Designing a nanobody against a DUF1850 domain-containing protein

The site on this DUF1850 domain-containing protein posed a problem of mixed chemistry. Its strands and loops set aromatic, aliphatic and proline side chains among charged ones, so a binder had to cover nonpolar surface without leaving buried polar groups short of partners.

Target sequence: MEFCLLAAGATVRLGTMALTLAWTHSIEKIRWEEDYRATPAGVVLLEDRIQGTGAGMEPPSDAKFDGKWWRYNPHVAPLPQVILRRSGMTVGDWQVCIGGANGQTCKPMGDYLPDPKADPVTLTTCP

Starting nanobody (VHH, 123 residues): QVQLVESGGGLAQAGGSLRLSCAASGRTISDLTMAWFRQPPGKEREFVAAGYFLIGFKYYADSVKGRFTISRDNAKNTVYLQMNSLKPEDTAVYYCAAQDLGPLSSPGDYDYWGQGTQVTVSS

A model of the two together, with the target as the first chain:
């Protein structure tokens, strides 16, 4: 089971069942990361990580801080899809990170798309 | 299409409380990231609070943390902003905003906006 990006009528197969979405939170200017898995039941969010100590943040009660990152494992049922908006007016594009612990490569989402400016983009499991 | 209608604004005394409501239609709020913004007189619109309710994550501007609480009622498809310990500086038009399910972001990423409700806090 692998991930697909759907955008502007195009389907892009990512060739992976695991990826990290990363972006900069516009308010605190800090990095967020979310680990996803493609499964027969849908898209599973495995872990959220938020960099920094953000004074305005109210993380879930089971989040743990390691001195740099808040980390938590959401207890969310598999999602049919994740819809990602790319307005062009924000701090930056979504980063899609693919690969293992030593070899993960992060690229802007636009690099994967036939139309690099497509908005929205849907992350889903490939048929 | 998503439509958002704010209510609950009005006049309050410093130290008092108000609760704003944002009724959503067209989509369930569990499919959206919901936020409150405000525009003080003569100032730019600024972030107040947001909820990524799918996973229970909430964000607050430093100026309102500890005084304001964002919450929801899924049965009514409504998001609330409970505003306690109000200050004259909280005087603004308050806007409800929503975006498709995803990370919290700046005002430019929000696709759906209410028309606003006035909150005035007198000293």

All structures and effects on binding were computed, and none was measured. Numbering runs sequentially along each chain and follows no antibody scheme. Each round altered the reference, meaning the best design so far, and was compared with it.

Round 1 made the change L101Y in the binder's CDR3. The starting design could not be placed reliably on the target, so the leucine had no assignable contacts. The predicted consequence was strengthened binding, and this design became the reference. Y101 lay against target E34 and hydrogen-bonded to it, suggesting that a ring bearing a hydroxyl supplied an anchor that leucine could not.

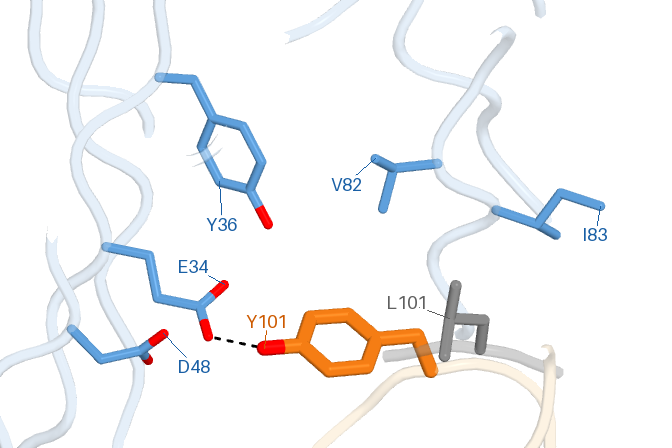
L101Y with target E34, Y36 and V82, showing the old side chain in gray, the new one in orange and target residues in blue. In every panel, a dashed line is a polar contact in that particular model; the discussion ignores those that don't recur across predictions.

Round 2 tried Y101R, replacing the tyrosine that bonded to target E34. Taken on its own, it appeared to disfavor binding in the model, and Y101 stayed. The arginine rested on target V82 without engaging E34. An opposite charge was apparently no substitute for the fit of the ring.

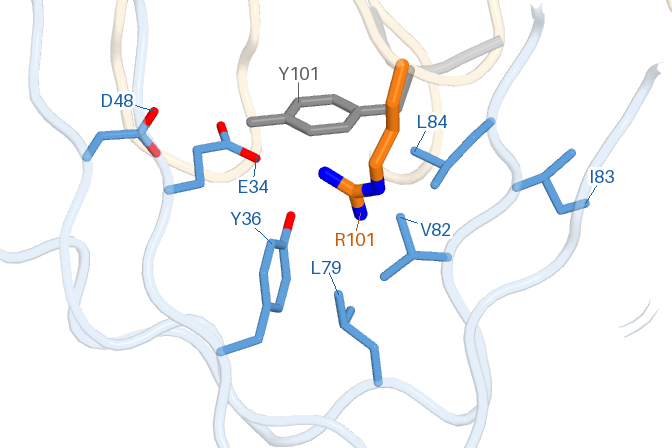
Y101R beside target E34, V82 and L84.

Round 3 tried I55K+G56W in CDR2. Binder I55 had sat against target W32, D48 and P74, while binder G56 had grazed target E58, P59 and P60. For this pair, predicted binding was lower, and neither change was kept. No dependable binding geometry emerged. Lost nonpolar contact or crowding by tryptophan could have been responsible, but the two were not separated.

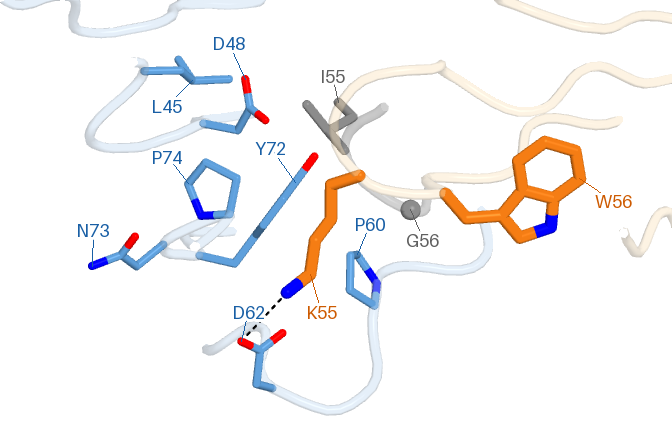
I55K+G56W with target D48, P60, Y72 and P74.

Round 4 made G56R, replacing the same glycine at the edge of target E58, P59 and P60. What it produced was far tighter predicted binding, and it entered the reference. R56 lay along target P60 and P74, formed a salt bridge with D62 and hydrogen-bonded to the backbone of N73 and P74. Binder K65 also reached target G56, while binder F57 left target Y72. Arginine probably suited these loops because its stem could cover the prolines while its tip satisfied polar groups.

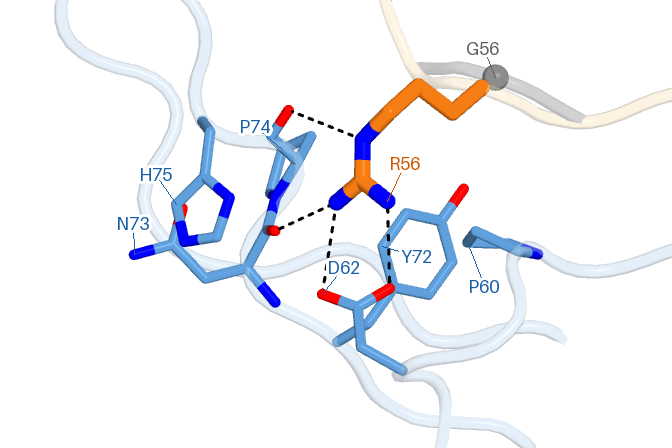
G56R among target P60, D62, N73 and P74.

Round 5 tried L104Q in CDR3, where leucine had only brushed target H25. The computed consequence was roughly preserved binding, so the reference stood. Glutamine made glancing contact with target R85, T90 and W94, and binder S105 gained a hydrogen bond to target H25. Neither side chain at 104 seemed engaged enough to matter much.

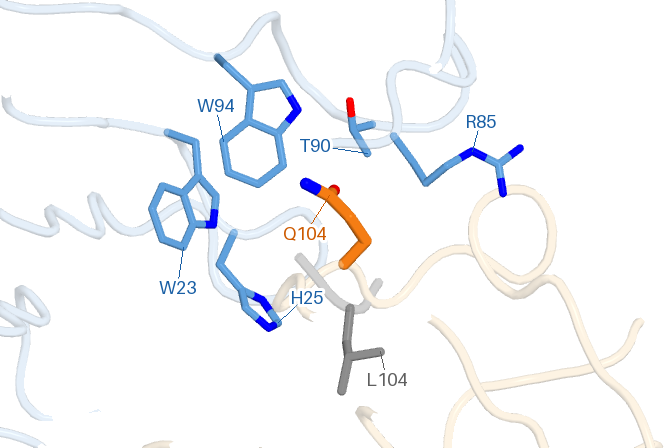
L104Q near target H25, R85, T90 and W94.

Round 6 tried R56S+Y101H. Binder R56 had linked target P60, D62, N73 and P74, and binder Y101 had contacted target E34 and V82. Taken together, the changes appeared to disfavor modelled binding and were dropped. Histidine kept a hydrogen bond to target E34 and touched V82, L84 and W94, whereas serine only skimmed target E58, P59 and P60. Losing the arginine's network was the likelier cause, although neither change was isolated.

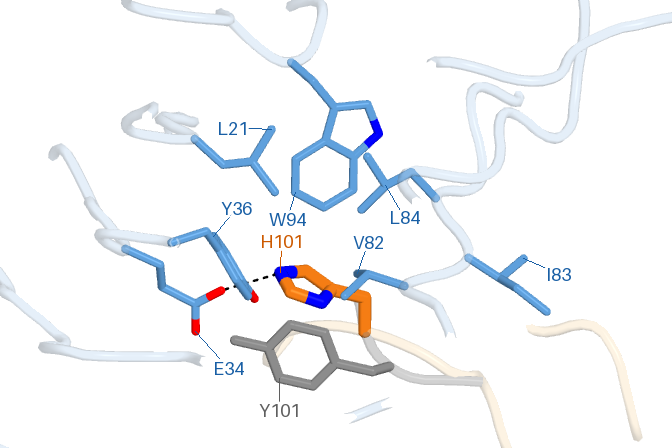
Y101H with target E34, V82, L84 and W94.

Round 7 made Y59L+Q99N. In CDR2, Y59 had hydrogen-bonded to target E28 and touched target G56 and M57; in CDR3, Q99 had no consistent partner. For this pair, predicted binding was higher, and both were carried forward. L59 met target H25, E28 and I30, and N99 hydrogen-bonded to target R85. Binder F47, Y52 and F57 gained contacts with target E28, W23 and Y72, respectively. The benefit could have come from either change or from this wider settling.

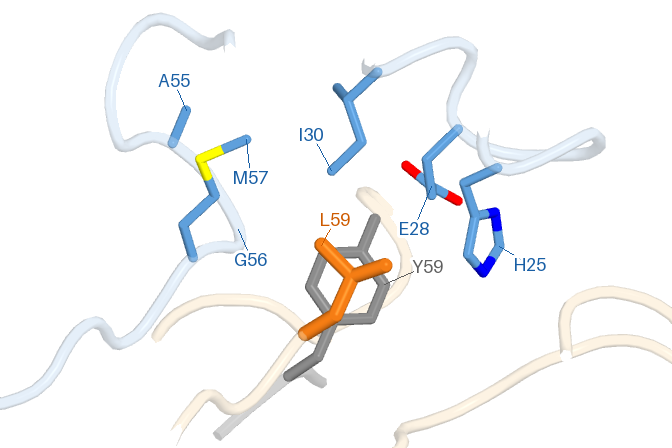
Y59L beside target H25, E28, I30 and M57.

Round 8 tried D100N+D111E in CDR3. Binder D100 had leaned on target R85, with which binder D111 formed a salt bridge. What the pair produced was weaker computed binding, and the reference was retained. N100 touched target I83 instead, and E111 scarcely reached R85. Loosened charge pairing around that arginine was a plausible reason.

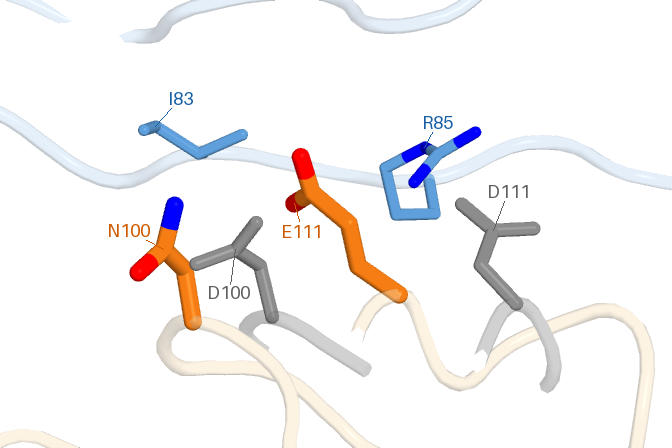
D100N+D111E with target I83 and R85.

Round 9 made Y52W+D100F. In CDR2, Y52 had contacted target W23 and W32 and hydrogen-bonded to H25, while binder D100 lay against target R85. The predicted consequence was strengthened binding, and both changes joined the reference. W52 retained only target W32, but F100 spread across target I83, R85 and P120, and binder L54 gained target L79. The phenyl ring probably covered nonpolar surface that aspartate could not.

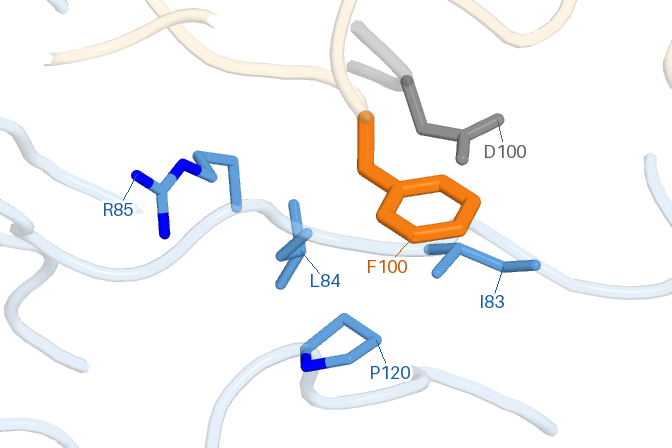
D100F among target I83, R85 and P120.

Round 10 tried the reversal F100D, removing the ring from target I83, R85 and P120 while keeping binder W52. Taken on its own, it appeared to disfavor predicted binding, so F100 remained. Aspartate touched only target I83, and hydrogen bonds from binder R56 to target H75 and from binder D109 to target R85 disappeared. This supported a contribution from phenylalanine itself, leaving the value of Y52W unresolved.

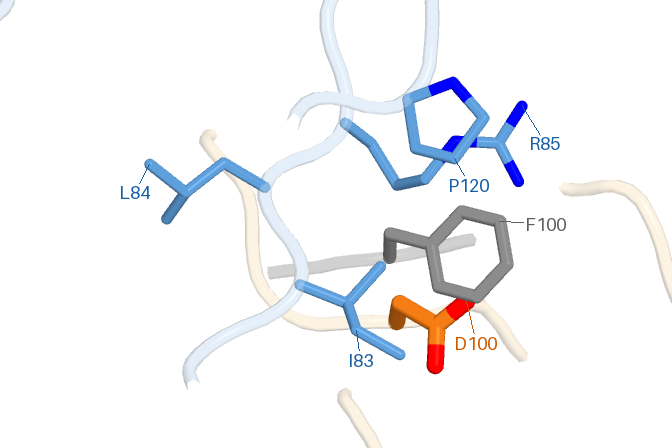
F100D among target I83, R85 and P120.

Round 11 tried K58R in CDR2. The lysine had held target E58 through a backbone-to-backbone hydrogen bond, close contact and a salt bridge. For K58R, modelled binding was about steady, and lysine was kept. Arginine preserved all but the salt bridge, which suggested that backbone pairing mattered more here than charge pairing.

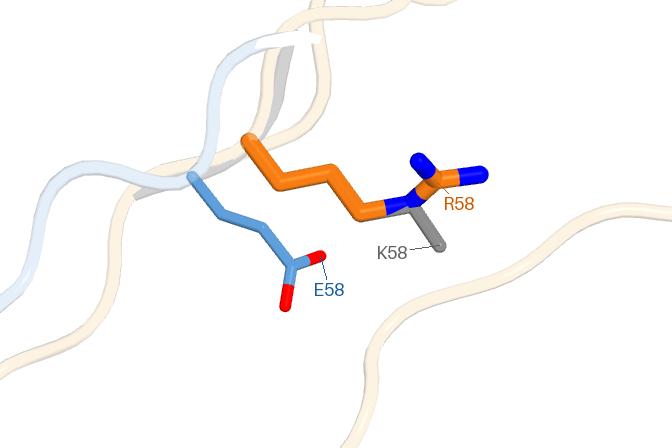
K58R next to target E58.

Round 12 tried F57E in CDR2, where phenylalanine had nestled among target W32, I50, M57, E58 and P59. What it produced was far weaker predicted binding, and it was discarded. The binder could no longer be placed with confidence. A carboxylate was probably costly to bury in this largely nonpolar patch, especially beside another glutamate.

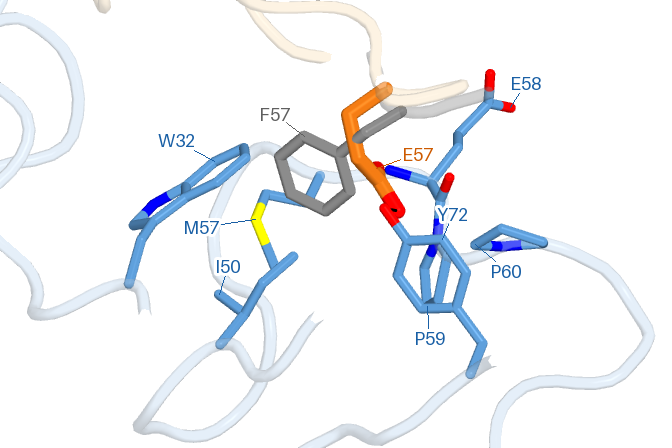
F57E with target W32, I50, M57, E58 and P59.

Round 13 tried D109Y in CDR3, at a residue whose backbone had hydrogen-bonded to target R85. The computed consequence was greatly weakened binding, so D109 stayed. Tyrosine met target S87 and the binder shifted, with its L54, I55 and L59 losing target L79, D48 and G56, respectively. The bulky ring may have forced the move, although the old backbone contact alone did not explain so large an effect.

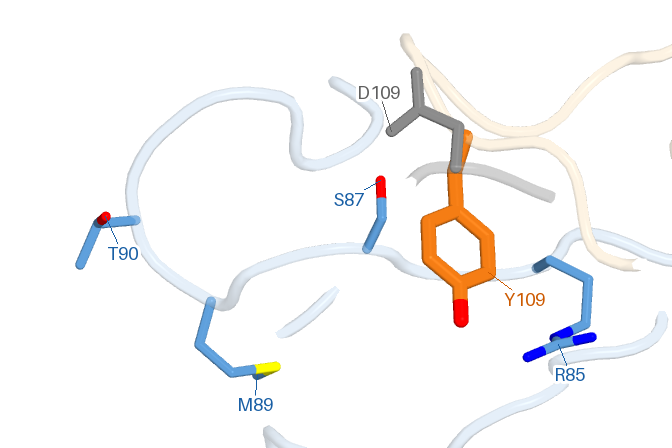
D109Y near target R85, S87 and M89.

Round 14 tried R56D+Y101R. Binder R56 had engaged target P60, D62, N73, P74 and H75; binder Y101 had contacted target E34, V82 and W94 and paired with the backbone of I83 and R85. Taken together, the changes appeared to disfavor binding strongly in the model, and both were rejected. R101 kept the backbone pairing and this time formed a salt bridge with target E34, but D56 hardly reached target E58 and P60. A short acid near acidic target residues probably hurt, although Y101R had also been unfavorable alone.

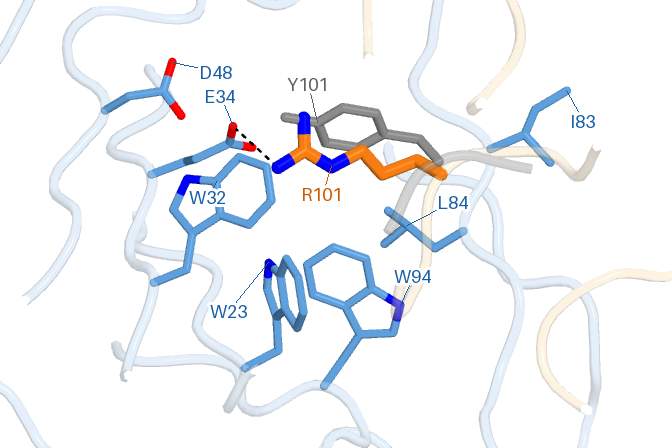
Y101R with target E34, I83 and W94.

Round 15 tried G108T in CDR3, where glycine had lightly touched target R85 and M89. For G108T, predicted binding was essentially steady, and the reference was unchanged. Threonine made only faint contact with target R85, consistent with a peripheral position that had room to spare.

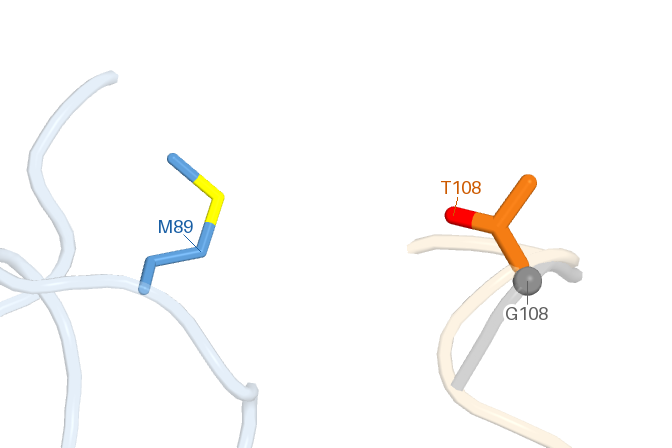
G108T near target M89.

Round 16 tried R56S+G102N. Binder R56 had held its network around target D62 and P74, while G102 in CDR3 had just brushed target W94. What the pair produced was far weaker computed binding, and neither change was adopted. Serine retained only target P60, while asparagine touched target L84 and hydrogen-bonded to the backbone of I83 and R85. The binder shifted, and its N99 and F100 no longer rested on target R85. The new bonds apparently could not offset these losses, which could not be assigned to either change alone.

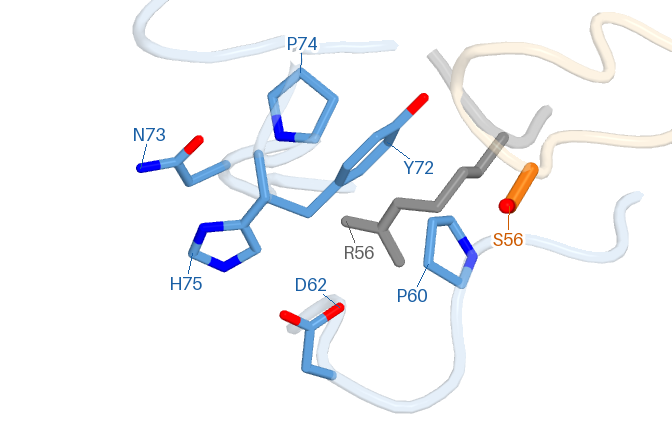
R56S among target P60, D62, P74 and H75.

The best design overall came from round 9 and carried Y52W+G56R+Y59L+Q99N+D100F+L101Y. It was predicted to bind far better than the start, with a confidently modelled interface.

Final sequence: QVQLVESGGGLAQAGGSLRLSCAASGRTISDLTMAWFRQPPGKEREFVAAGWFLIRFKLYADSVKGRFTISRDNAKNTVYLQMNSLKPEDTAVYYCAANFYGPLSSPGDYDYWGQGTQVTVSS

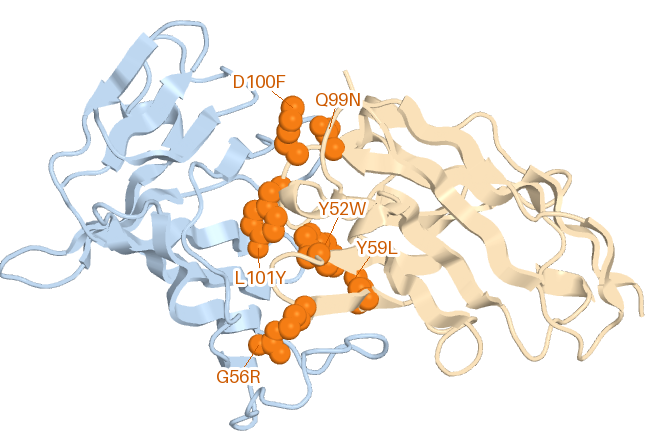
The final complex, with the target in pale blue, the binder in pale orange and side chains that differ from the start as orange spheres.

The predictions favored an interface shared between CDR2 and CDR3. In CDR2, they favored arginine at 56, reaching target D62 and the backbone of N73 and P74, and phenylalanine at 57 in the patch around target W32 and I50. Nonpolar I55 sat alongside, and binder K58 and framework Y60 paired with the target's backbone. In CDR3, they favored phenylalanine at 100 over target I83, R85 and P120, and tyrosine at 101 bonding to target E34, with binder P103 against target W23, W32 and W94. Binder L59 and N99 were supported only as a pair, and positions 58, 104 and 108 tolerated the substitutions tried.

The predictions argued against an acid at binder position 57 or 100, arginine at 101 and tyrosine at 109. Every design that gave up R56 also fared worse, though always with a second change. New hydrogen bonds or salt bridges did not raise predicted binding when established contacts were lost along the way in those designs.